# Editing a minibinder against an ACT domain

A tryptophan on one helix is the most distinctive residue of this site on the target, an ACT domain-containing protein. The site also takes in neighbouring strands and loops, and the design facing it is a helical minibinder of 94 residues.

Target sequence: MTPKIAGLLTATGHQITVRTSSGGMRVAAIWQVLMPVARDIECVRIVTNSERGFEDMTISFSETIPGSLNAVLRQFEKMTWVATAQLC

Starting design: QEEEEEELREALQLLFEYAKEFDDEDVQALIRLLLRHGRRTARPFRRQIRRIRDLIRRLRKSRNKKRLRRRFERLIRQLKRAIRRVIRREERRQ

In silico complex, binder last:
Amino acid sequence: MTPKIAGLLTATGHQITVRTSSGGMRVAAIWQVLMPVARDIECVRIVTNSERGFEDMTISFSETIPGSLNAVLRQFEKMTWVATAQLC
Amino acid sequence: QEEEEEELREALQLLFEYAKEFDDEDVQALIRLLLRHGRRTARPFRRQIRRIRDLIRRLRKSRNKKRLRRRFERLIRQLKRAIRRVIRREERRQ
């Protein structure tokens, strides 16, 4: 696998996926974190996997979002109820 | 002000719980609109947000859910359209 593709992967839209165990998603806290970048939200998708016991919220952002979403990702990573947070 | 924002936060949590159970496209779209425009919608749509919150609470307690759910889904579609209309109007002014 070549790491050169990493830069090209950011050429598409940006997405953050917040994963919790079942019943652990705290949407009010997510809203508070997202407020500085809320205007750039294009889509929200909620997916549950009952067999594996998790819930995902995937937030898609416009390509024109100013700045990096790394600060938002770091805020989600600090939350004890978040199992994983991923920026794509 | 803060009261309207708290009501919106409660509604968002209840809508998320509903969306997990019923995979409703209109509910997922409303969640997106509220996450994206939340502060701007809390005051103008306070009554409708409160009605959604109350209807979800009743749905969780009710044994006869079909009529309440149809009513709730209709309100969701109405609010989604109303929010989009207000936001489009504001964007045209700028």

All structures and binding effects here are computed, and only experiment could confirm them.

Initially, the binder's first helix lays L8, R9 and L12 against that tryptophan, target W31, and continues along the site with Q13, F16 and K20. Its second helix reaches W31 through L35 and R39. Edits always refer to binder residues. Each mutant is compared with the template, the best design so far, and its edits are kept only if it replaces that template.

## Q13R + A19Q

Bearing Q13R + A19Q, the binder is predicted to bind much less strongly. Binder Q13 hydrogen-bonds to the backbone of target M25 and V27, while binder A19 only grazes target I46. Arginine may be too long for those bonds, or glutamine too bulky in place of alanine, but the mutant has no reliable placement to examine.

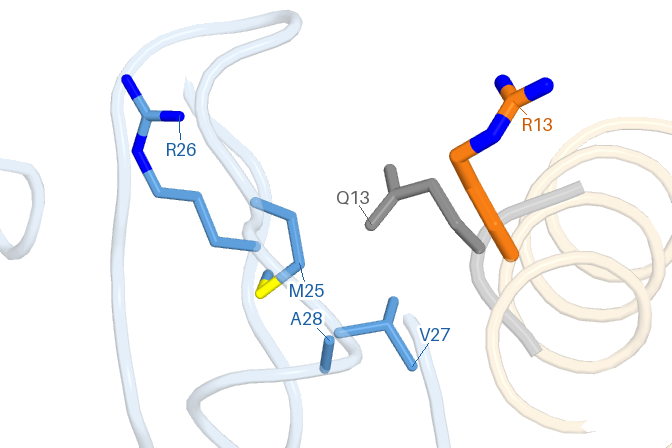
Q13R beside target M25, R26, V27 and A28, with the old side chain gray, the new one orange and target residues blue. Each close-up shows one of several predicted models, with close polar atoms joined by dashes; the description keeps to bonds found in a majority of the models.

## R36K + R39P

The computed verdict on R36K + R39P is strongly detrimental. Binder R36 hydrogen-bonds to the backbone of target R39 and I41, and the binder's own R39 rests on target W31 and M35. No dependable complex emerges. Lysine can still donate hydrogen bonds, whereas proline tends to disrupt helices, making it the likelier cause.

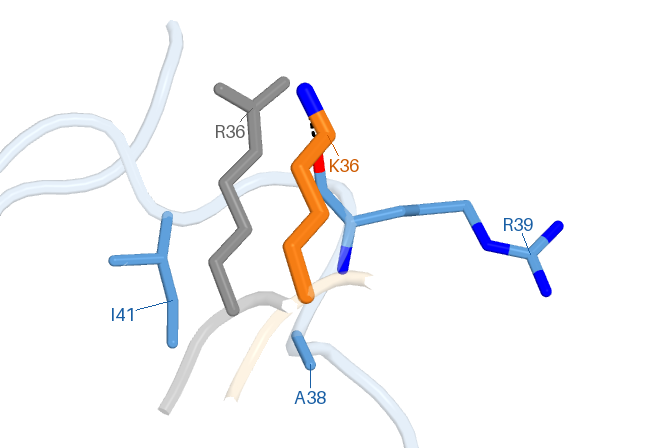
R36K near target A38, R39 and I41.

## R9M + R36K

Due to R9M + R36K, the predicted interaction is greatly reinforced, and this mutant becomes the template. Binder M9 keeps the arginine's contacts with target A28 and W31 and adds Q32. Binder K36 retains the backbone bonds to target R39 and I41, though it packs only against I41. Elsewhere, binder E5 now meets target W31, and binder L12 reaches target V27. Uncharged methionine plausibly suits the largely nonpolar patch better than arginine, but neither edit is isolated.

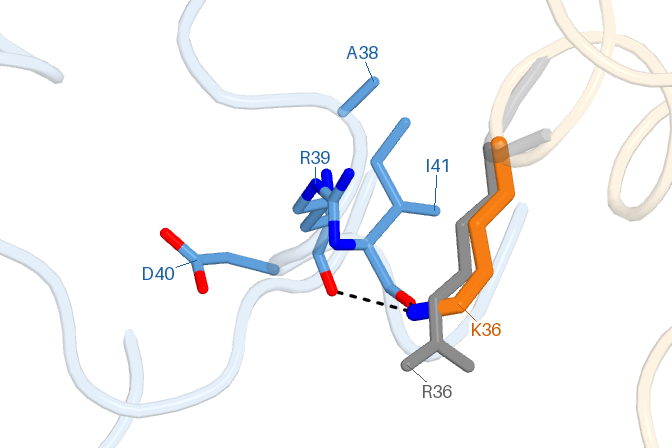
R36K beside target A38, R39, D40 and I41.

## Q13E + F16M

With Q13E + F16M, the binder is expected to hold the target far more weakly, and its position becomes uncertain. Binder F16 spans target M25, V27, I46, E55 and M57, a surface that flexible methionine may cover less well than a flat ring. Glutamate at 13 also lacks the amide with which glutamine can donate hydrogen bonds.

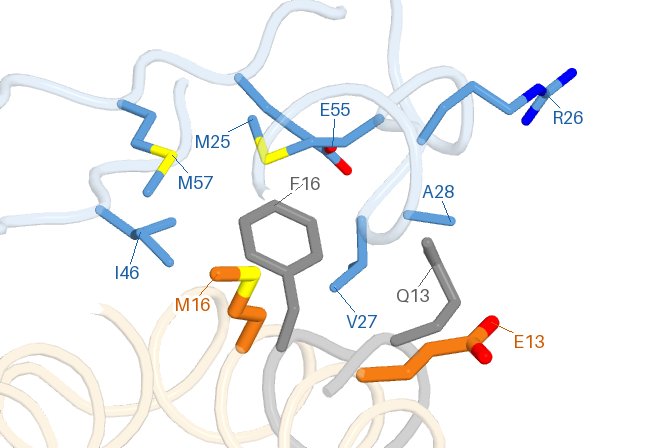
F16M and Q13E among target M25, V27, I46, E55 and M57.

## G38Y + R39F

The G38Y + R39F mutant is judged highly detrimental to predicted binding, with no trustworthy arrangement on the target. In the template, binder G38 only brushes target W31, and binder R39 lies against target M35. Two aromatic rings here may crowd the target helix, particularly where glycine had no side chain at all.

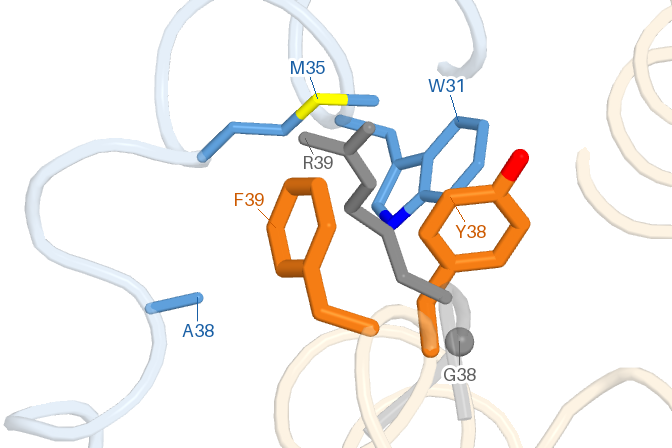
R39F and G38Y near target W31, M35 and A38, with the mutant overlaid on the template's pose.

## A19E + L34V

Through A19E + L34V, the modelled interaction is severely undermined, and no convincing complex forms. Binder A19 and L34 make only marginal contact with target I46 and W31, respectively, so lost contacts do not explain the result. A charge beside isoleucine, or poorer packing within the binder, might be responsible.

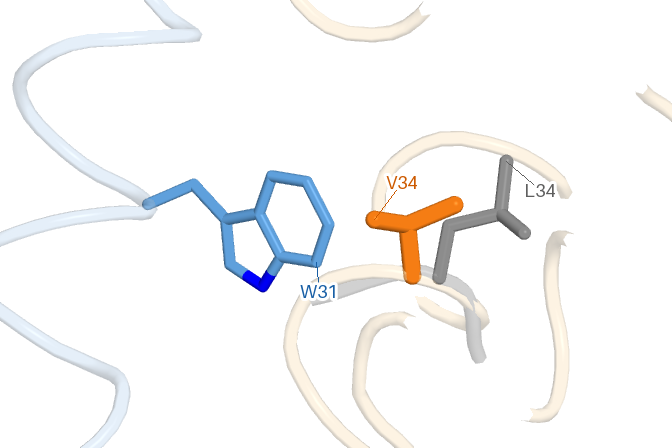
L34V next to target W31.

## K20M + R39E

Carrying K20M + R39E, the binder has a much lower predicted affinity and cannot be placed with confidence. Binder K20 lies against target T48 and forms a salt bridge with target E55, which methionine cannot do. Glutamate at 39 also shortens the side chain that meets target M35 and reverses its charge. Either change could matter.

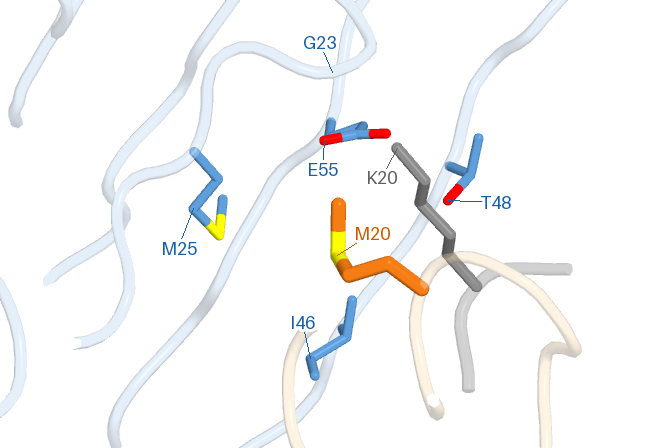
K20M among target G23, M25, I46, T48 and E55.

## F16V + Q28N

For F16V + Q28N, the computed verdict is very unfavorable. Binder V16 still touches target V27 and I46, but loses the ring's contacts with M25, E55 and M57. Binder N28 only skims target V44 and I46, where glutamine packed against I46, and binder L12 loses target V27. Both smaller side chains appear to leave the interface underfilled.

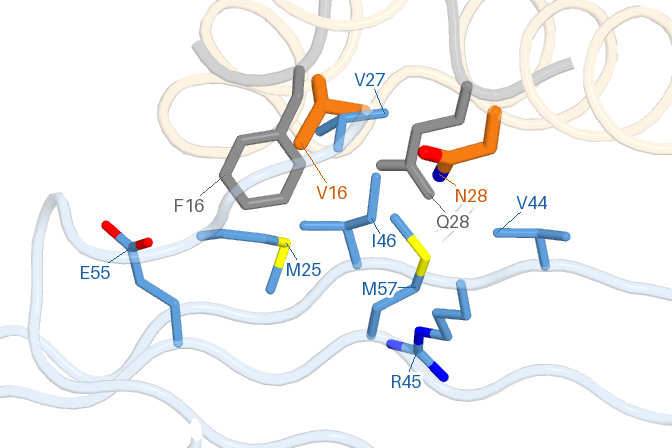
F16V and Q28N facing target M25, V27, V44, I46, E55 and M57.

## M9W + L35V

Owing to M9W + L35V, the predicted interaction is greatly weakened, leaving no reliable binding geometry. Binder M9 fits against target A28, W31 and Q32, and binder L35 bridges target W31 and V44. Tryptophan may overfill the first space, while valine, shorter and less suited to helices, may fail to span the second.

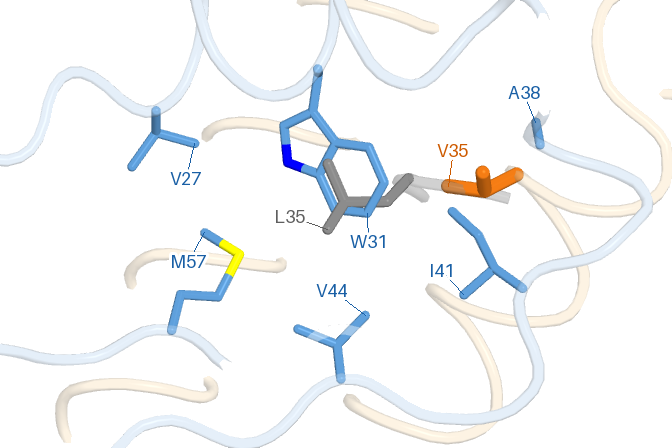
L35V near target V27, W31, I41, V44 and M57.

## F16W + L35N

Bearing F16W + L35N, the binder is modelled as binding far less tightly, with its placement unresolved. Tryptophan keeps position 16 aromatic but may be too wide for the surface around target V27, I46 and M57. Asparagine puts a polar amide where leucine met target W31 and V44, so ring size alone cannot be blamed.

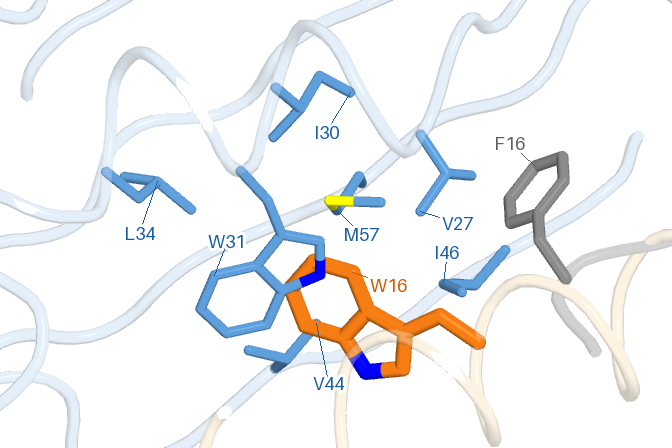
F16W near target V27, I30, W31, V44, I46 and M57.

## L8F + K36L

The L8F + K36L mutant rates as strongly detrimental to computed binding and yields no credible complex. Leucine at 36 cannot supply lysine's side-chain hydrogen bonds to the backbone of target R39 and I41. Phenylalanine at 8 also brings a rigid ring to a place where leucine already meets target W31, possibly crowding it.

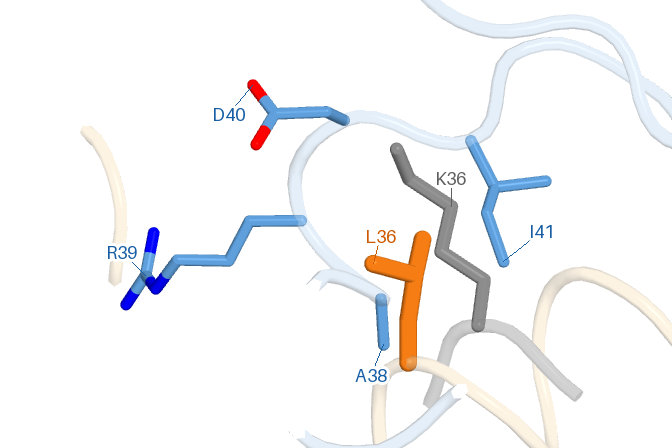
K36L beside target A38, R39, D40 and I41.

## L8M + L12F

As a result of L8M + L12F, the expected interaction is badly undermined, and the binder's position is unclear. Both template leucines rest on target W31, with binder L12 also touching target V27. Since the replacements remain hydrophobic, the result suggests that shape matters here as well as nonpolar character.

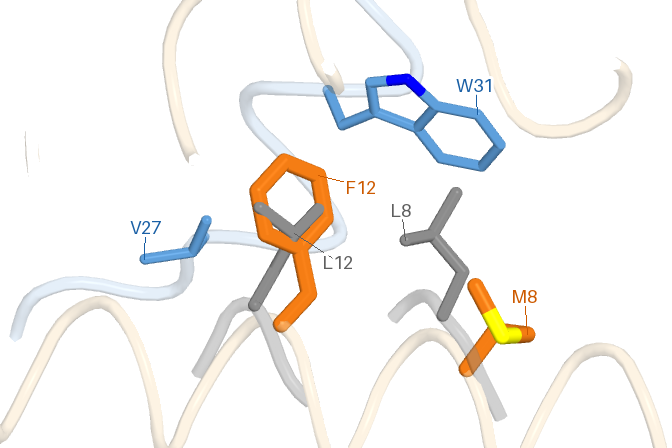
L12F and L8M beside target V27 and W31.

## F16P + K36R

With F16P + K36R, the binder is predicted to bind much more weakly, without a well-defined complex. Arginine at 36 made backbone hydrogen bonds to target R39 and I41 in the starting design, so suspicion falls mainly on proline. It removes the ring covering target M25, V27, I46, E55 and M57, and may kink the binder's first helix.

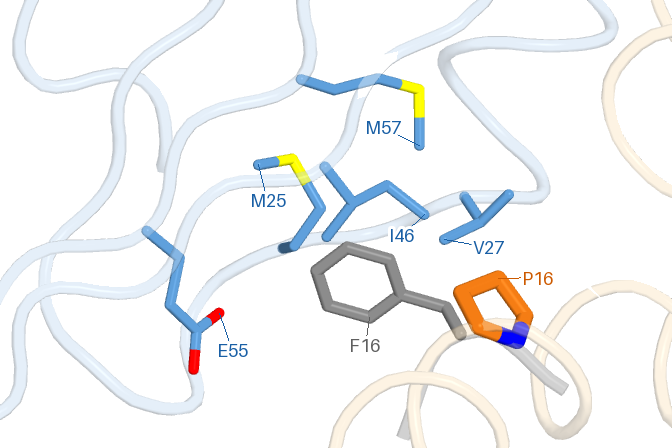
F16P near target M25, V27, I46, E55 and M57, with the mutant overlaid on the template's pose.

## K20S + R39V

The prediction for K20S + R39V is a heavy loss of binding. Binder S20 makes a backbone hydrogen bond with target T48, but the salt bridge to target E55 disappears. Binder V39 touches target W31 in place of M35, and binder L12 loses target V27. The new contacts apparently do not repay those given up.

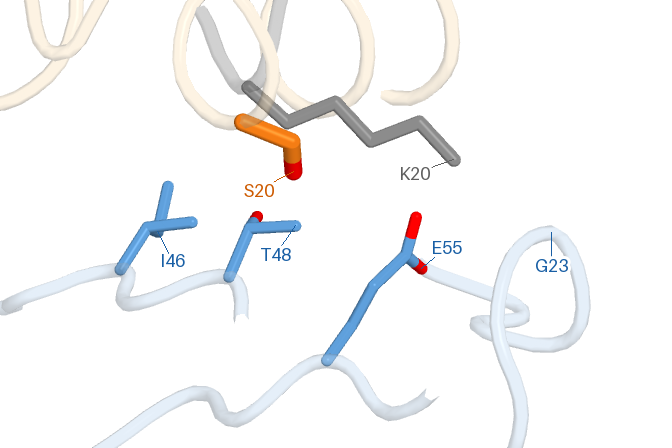
K20S near target G23, I46, T48 and E55.

## F16Q + Q28I

Due to F16Q + Q28I, the computed interaction is sharply weakened, and no dependable placement remains. Binder F16 and Q28 both lie against target I46 in the template. Glutamine at 16 probably suits the mostly nonpolar surface poorly, and branched isoleucine at 28 may not reproduce the packing it replaces.

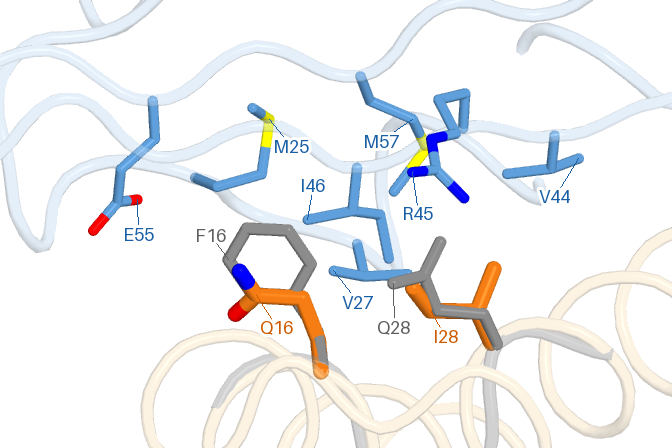
F16Q and Q28I near target M25, V27, V44, I46, E55 and M57, with the mutant overlaid on the template's pose.

## Q13D + Q78R

Carrying Q13D + Q78R, the binder is expected to bind far less strongly. Binder D13 hydrogen-bonds to the backbone of target V27 and A28, where glutamine engaged M25 and V27. Position 78, on the binder's fourth helix, has no persistent target contact before or after the edit. These contacts do not explain so large a loss.

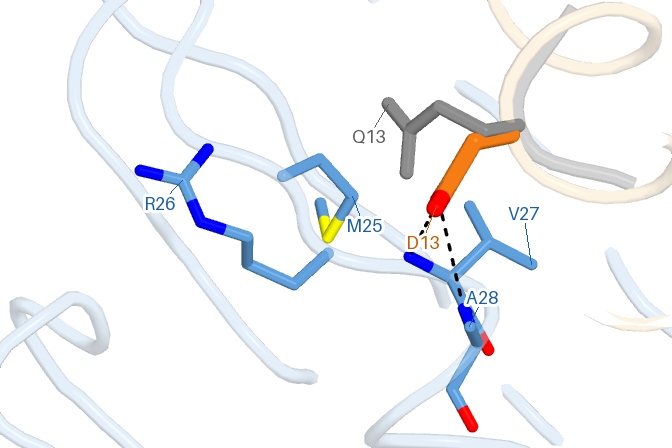
Q13D beside target M25, R26, V27 and A28.

## Q13D + F16Y

The computed verdict on Q13D + F16Y is beneficial, and this mutant becomes the template. Binder D13 again bonds to the backbone of target V27 and A28, and also lies against target R26. Its carboxylate may suit the backbone amides at the start of that helix. Binder Y16 preserves the phenylalanine's contacts and adds a hydrogen bond to target E55, although binder E17 now sits near that like charge. The aspartate's poor showing alongside Q78R makes the tyrosine a plausible source of the gain, but neither edit is tested alone.

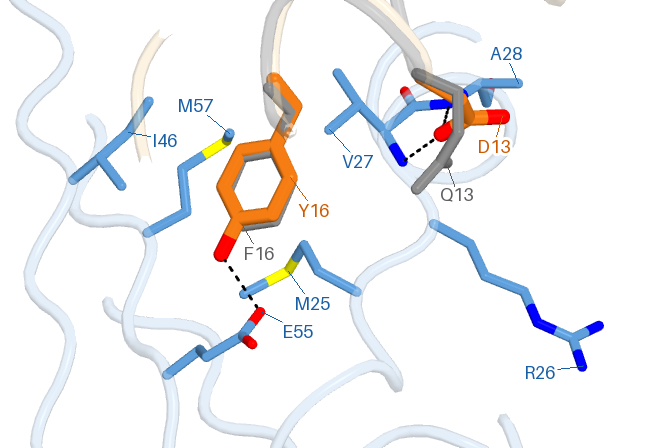
F16Y and Q13D among target M25, R26, V27, A28, I46, E55 and M57.

## The resulting design

The best design carries R9M + Q13D + F16Y + R36K. It has a confidently modelled interface and is predicted to bind far better than the starting design.

Final sequence: QEEEEEELMEALDLLYEYAKEFDDEDVQALIRLLLKHGRRTARPFRRQIRRIRDLIRRLRKSRNKKRLRRRFERLIRQLKRAIRRVIRREERRQ

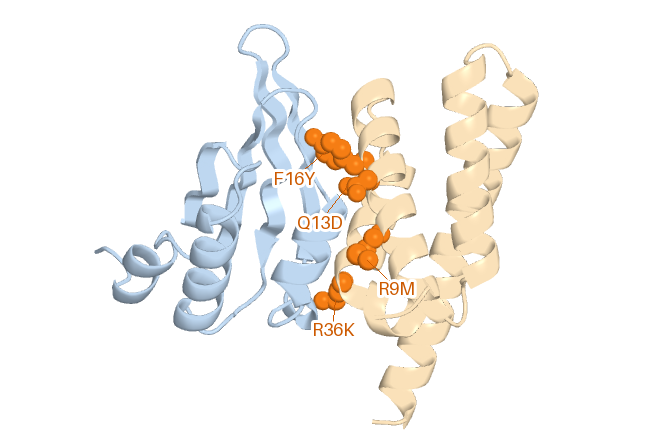
The whole final complex, with the target pale blue, the binder pale orange and side chains that differ from the start as orange spheres.

## What this target wants from a binder

Because every mutant pairs edits, the preferences at individual positions are inferences. Around target W31, the predictions favor medium-sized nonpolar side chains: leucine at binder positions 8, 12 and 35, and methionine at 9. At binder position 16 they favor a single aromatic ring across target M25, V27, I46 and M57, with tyrosine able to hydrogen-bond to E55 as well.

Polar contacts flank this core. The favored designs use glutamine at binder position 13, or aspartate when paired with Y16, to engage the target backbone around V27. They have lysine at 20 for the salt bridge to target E55, and lysine at 36 for the backbone of target R39 and I41.

The predictions disfavor mutants that put proline in the contacting helices, add aromatic bulk around target W31, shorten binder L35, swap the ring at 16 for a nonaromatic side chain or tryptophan, or remove the positive charge at 20 or 36.